Side-chain requirements of an antibody Fv interface with a PqqD family protein

A protein surface that mixes nonpolar side chains, charged groups and exposed backbone sets a binder a difficult problem: it must cover the hydrocarbon without leaving polar groups short of partners. The site examined here, formed by strands, helices and connecting loops of a PqqD family protein from Victivallales, was such a surface. The target sequence may represent a single domain. All complexes were modeled, and every binding outcome was a prediction drawn from those models rather than a measurement.

Target sequence: MTRAGFSAIYRDEKEIGAILFNAETGESYGLNPVAKAIWEGASAGVGREGIFEMLRQRFAGVPESARNDIDELINMLLNKGFLQNVPENNGGI

Starting Fv: VH: EVQLVESGPALVKPTQTLTLTCSFSGFSLDNGLYSLSWIRQPPGKALEWLALIAHYLGSDYITYSSSLKTRLTISKDTSKSQVVLTMTNMDPVDTATYYCARIKDGKFVSYFAFDLWGRGTLVTVSS VL: QPVLTQPPSASGTPGQRVTISCSGSSSNIGRSLVSWYQQVPGTAPKLLIYGNNKRASGVPDRFSGSKSATSASLAISGLQSEDEADYYCAALDSSDDTEVVFGGGTKLTVL

Predicted starting complex, target first:
């Protein structure tokens, strides 16, 4: 389960996509519209499978290989501090 | 081999509608890796961005310059490898070289930077 | 009047280092990714720098970009006569609707 990183600032750029800014490092990354959708899910705690289902509902022609793309992007965003891991809730949190 | 070619009239009269076509080759707009924009440059002046169109997983994403958006329409026909810009109510101040330019959006990251430009086409607006 | 402000001109002698500034605001450079373009007179612009500091393919390593707060800078070291050109910065601006904005351009003269 993931959430927005502690220093991550998100800026919606509408049809162009989004900008992520790390206030701690000063790094910025532009997200295309598909990556923006993945960010929205991951930052809200939606799991990788739920994000895949969301993409299939919003976009036409999403291939099964998009699962790998979702995982790759989430791992990149975790590594750069734009996302953080939150302990999985087993019904107690 | 990878290129953008602008085409359209060299001369238009005030109040007429300008239609410009960008023919692209060597890449696709249907795979989410590229976007196309129109950018103009009046003689001796700065670059001015006009519009952007992209295609991601079955959807088009379109954005216009806020000051010109009521006069602009951008569309694409990927079966013809073309992007078309229409600009209504032309005026002599719209005299410029019009460029088609590409943004390389990698798989996830977009730097919103134009990595490929056409040669441009000069449009003169005069009576 | 340009959203991104550049000095209108810059100059240097061969072998020197020149910097070109690009001043913006929190609605653009402060939150966005900066790119730089070279335009030799009579030709289309060419991408030099994207993502604030990344060189485009085929661009010599004597070109470098940086960004601090709401300003960006293009540095050209080992200046050569073929570097004489106009230089433009660009970024997204979201002070109103989101759009791409260019700086006013800097004419670099190699003396």
């Amino acid at each position: 389960m993931t959430r927005a990183g502690f220093s991550a600032i998100y800026r919606d750029e509408k049809e162009i996509g989004a900008i992520l800014f790390n206030a701690e490092t000063g790094e910025s990354y532009g997200l295309n519209p598909v990556a923006k959708a993945i960010w929205e899910g991951a930052s809200a705690g939606v799991g990788r499978e739920g994000i895949f289902e969301m993409l299939r509902q919003r976009f036409a022609g999403v291939p099964e290989s998009a699962r790998n793309d979702i995982d790759e992007l989430i791992n990149m965003l975790l590594n750069k501090g734009f996302l953080q891991n939150v302990p999985e809730n087993n019904g107690g949190i | 081999e990878v290129q953008l070619v602008e085409s359209g009239p060299a001369l238009v009269k005030p109040t007429q509608t300008l239609t410009l076509t960008c023919s692209f080759s060597g890449f696709s707009l249907d795979n989410g890796l590229y976007s196309l924009s129109w950018i103009r440059q009046p003689p001796g002046k700065a670059l001015e961005w006009l519009a952007l169109i992209a295609h991601y997983l079955g959807s088009d994403y379109i954005t216009y310059s806020s000051s010109l958006k009521t006069r602009l329409t951008i569309s694409k026909d990927t079966s013809k490898s073309q992007v078309v810009l229409t600009m209504t109510n032309m005026d002599p101040v719209d005299t410029a070289t019009y460029y088609c330019a590409r943004i390389k959006d990698g798989k996830f990251v977009s730097y919103f930077a134009f990595d490929l430009w056409g040669r441009g086409t000069l449009v003169t607006v005069s009576s | 009047q340009p959203v991104l402000t550049q000095p209108p001109s810059a100059s240097g002698t061969p072998g020197q280092r020149v910097t070109i500034s690009c001043s913006g605001s929190s609605s653009n450079i402060g939150r966005s990714l900066v790119s730089w373009y070279q335009q030799v007179p009579g030709t289309a612009p060419k991408l030099l720098i994207y993502g604030n500091n990344k060189r485009a393919s085929g661009v010599p390593d004597r070109f470098s970009g940086s960004k601090s707060a709401t300003s960006a800078s293009l540095a050209i070291s080992g200046l050569q006569s073929e570097d004489e050109a106009d230089y433009y910065c660009a970024a997204l601006d979201s002070s109103d609707d989101t759009e791409v904005v260019f700086g006013g351009g800097t004419k670099l003269t190699v003396l």

Binder residues carry the prefix HC (heavy chain) or LC (light chain), and residues without a prefix belong to the target. Numbering is sequential along each chain and follows no antibody scheme. At the outset, CDR-H3 lay along the backbone of Gly30 and Asn32, with HC Lys107 forming salt bridges to Asp69 and Glu72. CDR-H2 sat near Pro33 and Val34, and the light chain faced the strands carrying Arg11, Glu13 and Ile16. Each variant was built on, and compared with, the current lead, initially the starting Fv.

The first variant, LC T98L, replaced a CDR-L3 threonine that packed against Glu13 and hydrogen-bonded to it. The edit was predicted to impair binding and was not kept. Leucine touched Glu13 and Ile16 but could not supply the hydrogen bond, and HC Thr63 and HC Phe112 lost some packing. The added nonpolar contact apparently did not repay these losses.

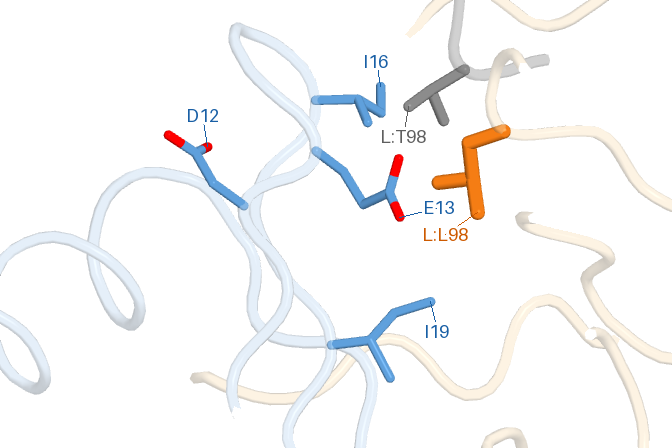
LC T98L near Glu13 and Ile16, with the old side chain in gray, the new one in orange and target residues in blue. Each close-up shows one of several predicted models, with close polar atoms joined by dashes; the text goes by what most predictions agree on, which may be fewer bonds.

HC G58W in CDR-H2 was combined with HC S110T in CDR-H3. The glycine had only grazed Ala60, while the serine paired with Gly30 backbone to backbone. This variant was predicted to bind better and became the current lead. The tryptophan spread across Val34, Leu55, Val62, Pro63 and Ala66, and the threonine kept the backbone bond while adding contact with Asn32. Burial of that nonpolar patch was a plausible source of the gain, although this variant could not separate the two edits.

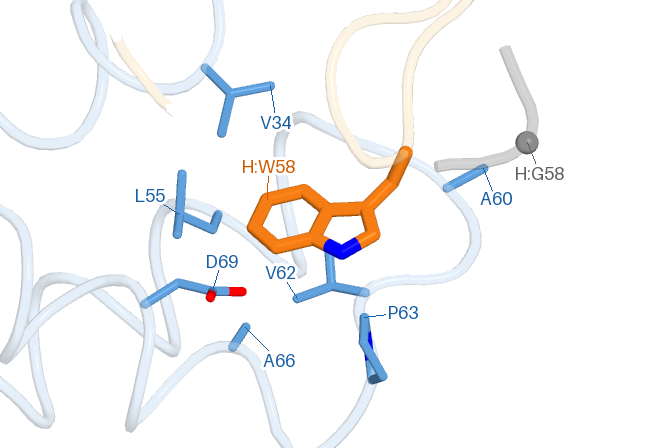
HC G58W among Val34, Leu55, Val62, Pro63 and Ala66, with the old binder superposed on the new pose.

HC F108R and HC T110H were then made together in CDR-H3. The phenylalanine had bonded to Asn32 through its backbone and rested against Ala35, Asp69, Glu72 and Leu73, and the threonine had contacted Gly30 and Asn32. The pair was predicted to be strongly deleterious. No reliable binding geometry emerged, so neither new residue could be assigned contacts. Despite the nearby acids, arginine may have been a poor substitute for a packed ring, but the histidine could also have been responsible.

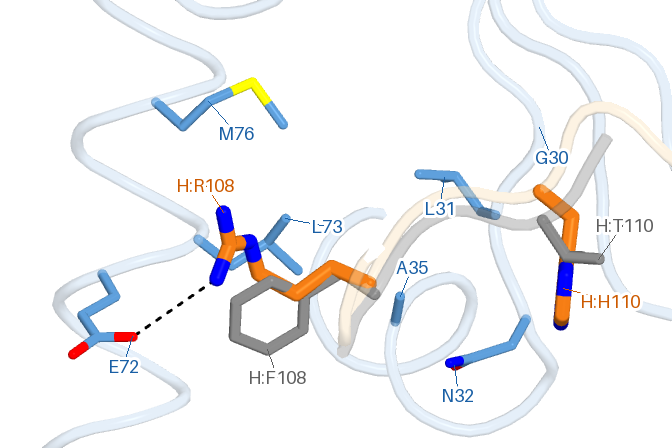
HC F108R and HC T110H with Gly30, Asn32, Ala35, Glu72 and Leu73.

The single edit HC F108V changed the same phenylalanine, again removing its ring from Ala35, Leu73 and the two acidic residues. It was expected to hurt binding severely, and once more the complex could not be modeled with confidence. Nonpolar character alone was evidently insufficient. The short, branched valine probably could not fill the space that the ring had occupied.

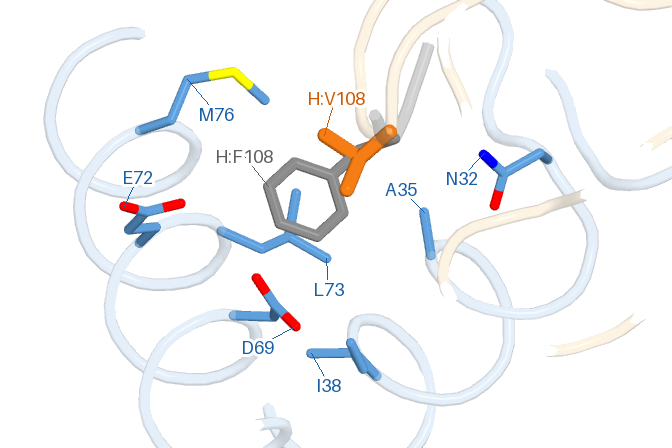
HC F108V with Asn32, Ala35, Asp69, Glu72 and Leu73.

Farther along CDR-H3, HC Y111W was paired with HC F112G. The tyrosine had only brushed Ser28 and Tyr29, whereas the phenylalanine packed against Ile16. Together the edits were predicted to be harmful. Tryptophan made marginal contact with Ser28, and glycine had no consistent partner. Uncovering Ile16 and loosening the loop were reasonable explanations, though a cost from the bulkier tryptophan was not excluded.

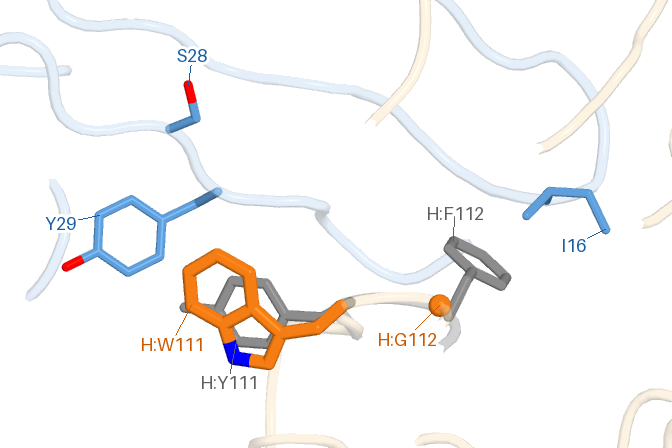
HC Y111W and HC F112G with Ile16, Ser28 and Tyr29.

HC Y111F removed just the hydroxyl from the tyrosine lying at the edge of Ser28 and Tyr29. This edit was predicted to be neutral, and the current lead was retained. The ring still skimmed Ser28, while HC Thr110 lost its contact with Asn32. The hydroxyl seemed to contribute little at this peripheral position.

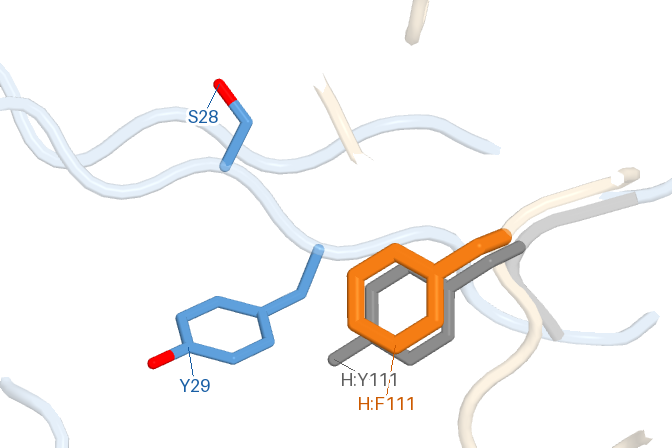
HC Y111F beside Ser28 and Tyr29.

Another variant combined HC W58Q, at the tryptophan covering the patch around Val34 and Leu55, with LC T98Y, at a threonine that in the current lead touched only Ile16. It was predicted to bind much worse. Glutamine left the patch and scarcely reached Ala60 and Gly61. Tyrosine hydrogen-bonded to the Asp12 backbone and packed along Asp12, Glu13, Lys14 and Ile16. Those new contacts may have been outweighed by the exposed patch, or the tyrosine may have carried a penalty of its own.

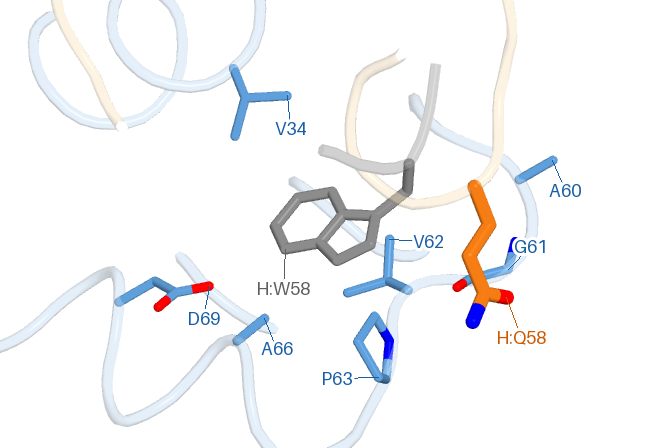
HC W58Q with Val34, Ala60, Gly61, Val62 and Pro63.

HC F112I exchanged the aromatic ring on Ile16 for a branched aliphatic group. The substitution was predicted to impair binding. Isoleucine still packed on Ile16, and HC Val109 gained contact with Gly30, so the contacts did not explain the result. Taken with the earlier glycine variant, it suggested that the size or flat shape of phenylalanine mattered here.

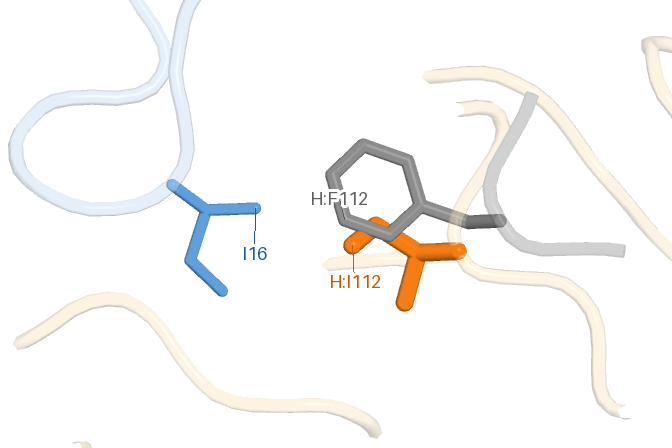
HC F112I beside Ile16.

With HC W58D, the tryptophan lying on Val34, Leu55, Val62, Pro63 and Ala66 was edited alone. The variant was predicted to bind worse. Aspartate touched only Ala60, and minor gains elsewhere were accompanied by the loss of a backbone hydrogen bond from HC Phe108 to Asn32. This result tied a benefit to the tryptophan itself, most likely because a short, charged side chain could neither reach nor complement the nonpolar patch.

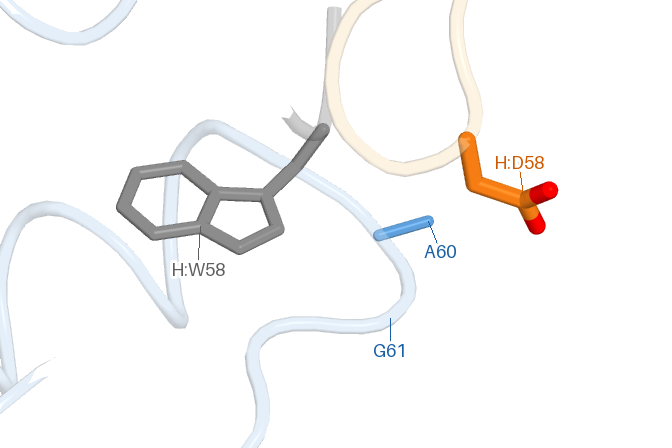
HC W58D near Ala60 and Gly61, with the old binder superposed on the new pose.

In CDR-L1, LC G30R placed a long, basic side chain where glycine had made no persistent contact. The edit was predicted to improve binding and was carried forward. LC Arg30 and LC Asn28 both gained backbone hydrogen bonds to Arg11, while LC Arg31 shifted from Arg11 to Ile9. Since the new residue bonded through its main chain, the benefit probably came from a resettled loop rather than from its charge.

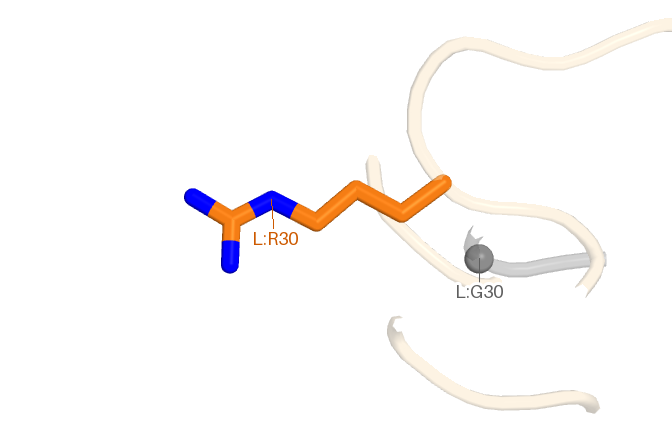
LC G30R, with no target residue near enough to be drawn.

LC T98V replaced the threonine, now hydrogen-bonded to Glu13 and packed on Glu13 and Ile16, with a residue of almost identical shape. It was predicted to be highly deleterious. Valine retained only Ile16, and CDR-L1 lost contacts with Arg11, Ile9 and Phe21. As with leucine, the likely cause was removal of a hydroxyl suited to the glutamate, a loss that may have unsettled the wider light-chain contact.

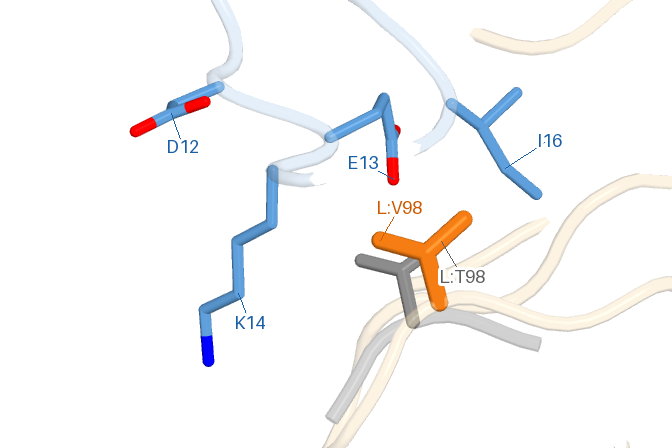
LC T98V with Asp12, Glu13, Lys14 and Ile16.

Also in CDR-L3, LC D96S changed an aspartate whose backbone hydrogen-bonded to Lys14. This edit was expected to hurt binding. Serine preserved that bond, but LC Arg31 and LC Ser32 lost hydrogen bonds to Ser28 and Arg11, and HC Phe112 lost Gly30. The local contacts offered no explanation, although the carboxylate may have supported the loop or attracted the lysine from a distance.

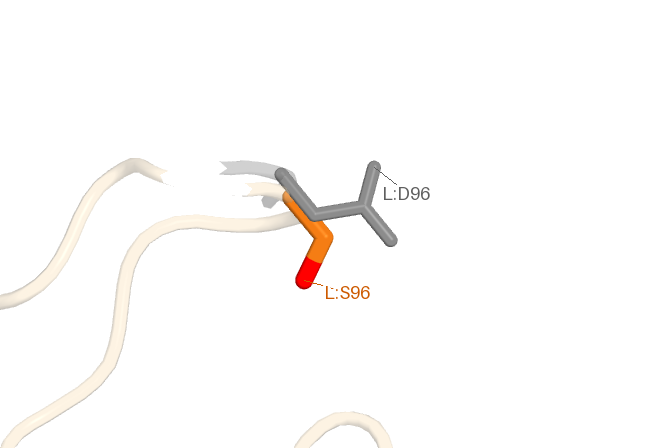
LC D96S, shown without target residues because none lay close enough.

HC W58I and HC T110I introduced isoleucine at two sites. The tryptophan had covered its usual patch along with Phe59, and the threonine had made the backbone bond to Gly30. A large loss of binding was predicted. HC Ile110 kept that bond and packed on Gly30 and Asn32, but HC Ile58 reached only Ala60. The individual costs were unresolved, yet isoleucine had missed the patch just as glutamine and aspartate had, suggesting that reach mattered as well as hydrophobicity.

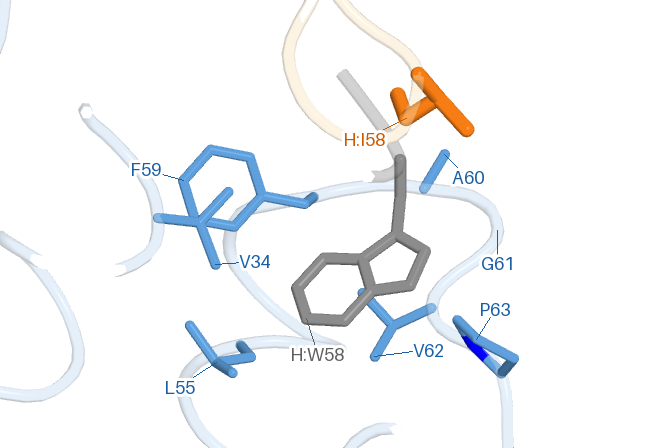
HC W58I with Val34, Leu55, Phe59, Ala60, Val62 and Pro63.

LC R31I altered the CDR-L1 arginine that packed against Ile9 and Phe21 and bonded to Ser28 through its backbone. The edit was predicted to be harmful. Isoleucine kept Phe21 and Ser28 and traded Ile9 for Ile19, while LC Arg30 and LC Ser32 lost their hydrogen bonds to Arg11. Even beside nonpolar residues, the longer arginine appeared better able to hold the loop in place.

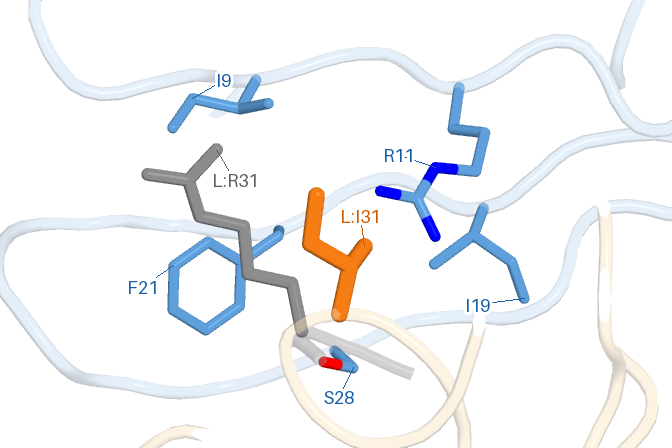
LC R31I with Ile9, Arg11, Ile19, Phe21 and Ser28.

HC V109F enlarged a CDR-H3 residue that had touched only Met76. It was predicted to be beneficial, and the variant became the current lead. The ring contacted Tyr29, Leu31, Leu73, Met76, Leu77 and Lys80. It apparently filled a largely nonpolar pocket between strand and helix that valine had been too short to occupy.

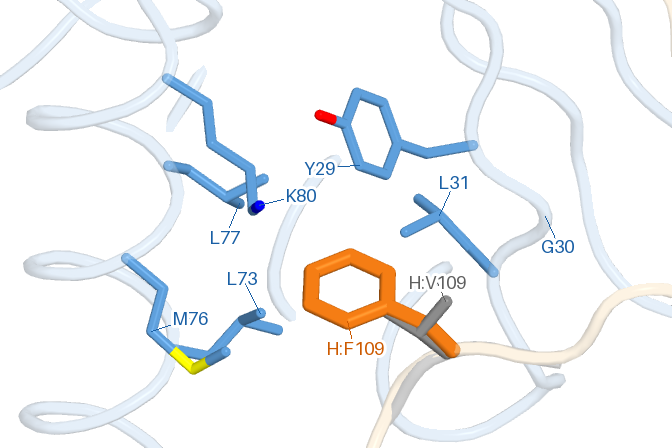
HC V109F among Tyr29, Leu31, Leu73, Met76, Leu77 and Lys80.

HC Y56N, at a CDR-H2 tyrosine resting on Asn32 and Pro33, was combined with LC R30W, at the arginine whose backbone bonded to Arg11. The pair was predicted to be harmless but brought no gain and was not adopted. Asparagine kept contact with Asn32, and tryptophan kept the bond to Arg11. This was consistent with a main-chain role for LC position 30, although opposing effects of the two edits could have cancelled.

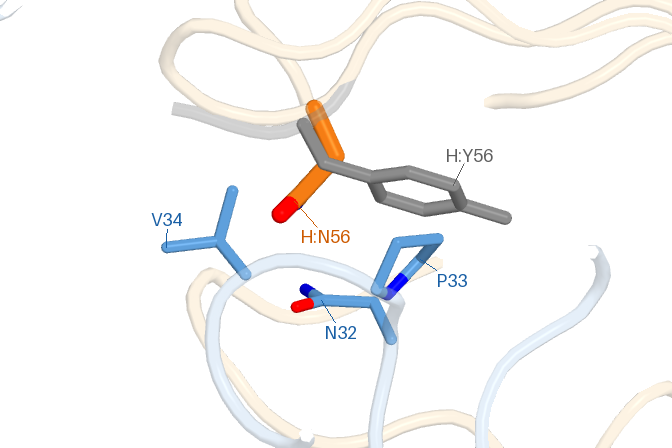
HC Y56N with Asn32, Pro33 and Val34.

HC Y61W enlarged a CDR-H2 aromatic residue that lay against Pro33. Binding was expected to remain about the same, and the tyrosine was kept. Tryptophan retained Pro33 and also reached Phe59. Either ring seemed adequate, perhaps because the extra contact buried little surface.

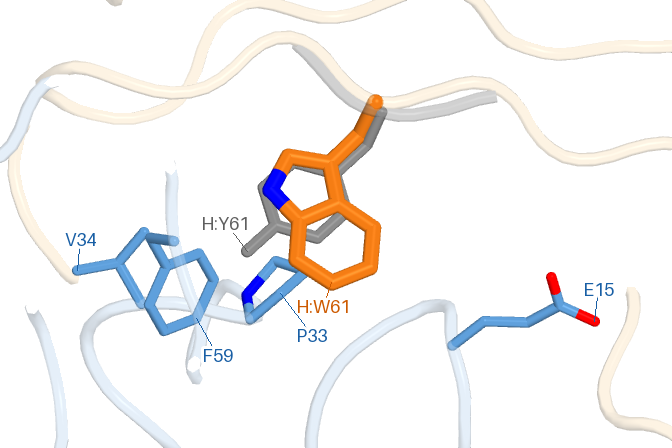
HC Y61W with Glu15, Pro33, Val34 and Phe59.

HC F109H substituted a smaller, polar ring for the phenylalanine seated among Tyr29, Leu31, Leu73, Met76, Leu77 and Lys80. It was predicted to impair binding greatly. Histidine packed against Tyr29 and hydrogen-bonded to it but lost the rest of the pocket, and HC Phe108 lost Met76. The hydrogen bond was evidently poor compensation for the lost nonpolar burial.

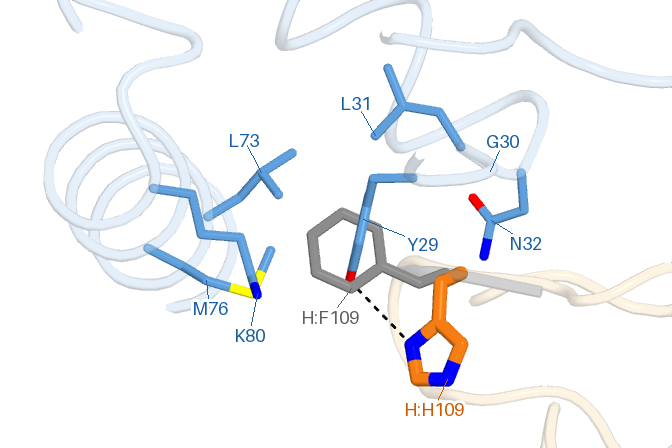
HC F109H with Tyr29, Leu31, Leu73, Met76 and Lys80.

The best design overall carried HC G58W, HC V109F, HC S110T and LC G30R. It was predicted to bind far better than the starting Fv, and its interface was modeled with confidence.

Final Fv: VH: EVQLVESGPALVKPTQTLTLTCSFSGFSLDNGLYSLSWIRQPPGKALEWLALIAHYLWSDYITYSSSLKTRLTISKDTSKSQVVLTMTNMDPVDTATYYCARIKDGKFFTYFAFDLWGRGTLVTVSS VL: QPVLTQPPSASGTPGQRVTISCSGSSSNIRRSLVSWYQQVPGTAPKLLIYGNNKRASGVPDRFSGSKSATSASLAISGLQSEDEADYYCAALDSSDDTEVVFGGGTKLTVL

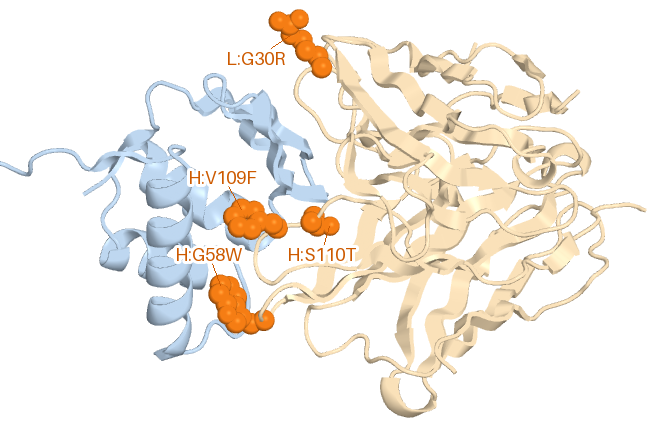
The final complex, with the target in pale blue, the binder in pale orange and the side chains that differ from the start as orange spheres.

Overall, the predictions favored large, nonpolar aromatic side chains at three heavy-chain positions: HC Trp58 on the patch around Val34 and Leu55, HC Phe108 against Ala35 and Leu73, and HC Phe109 in the pocket lined by Leu31, Met76 and Leu77. HC Phe112 was also preferred over Ile16. Around these, the models retained the CDR-H3 backbone bonds to Gly30 and Asn32 and the salt bridges from HC Lys107 to Asp69 and Glu72. On the light chain, they favored the small hydroxyl-bearing LC Thr98 beside Glu13, aspartate at LC 96, arginine at LC 31, and a CDR-L1 backbone placed to bond with Arg11, as seen with arginine or tryptophan at LC 30. HC positions 61 and 111, and probably 56, appeared more tolerant. The changes to avoid, according to the predictions, were smaller or more polar residues at the aromatic anchors and aliphatic replacements for LC Thr98 or LC Arg31.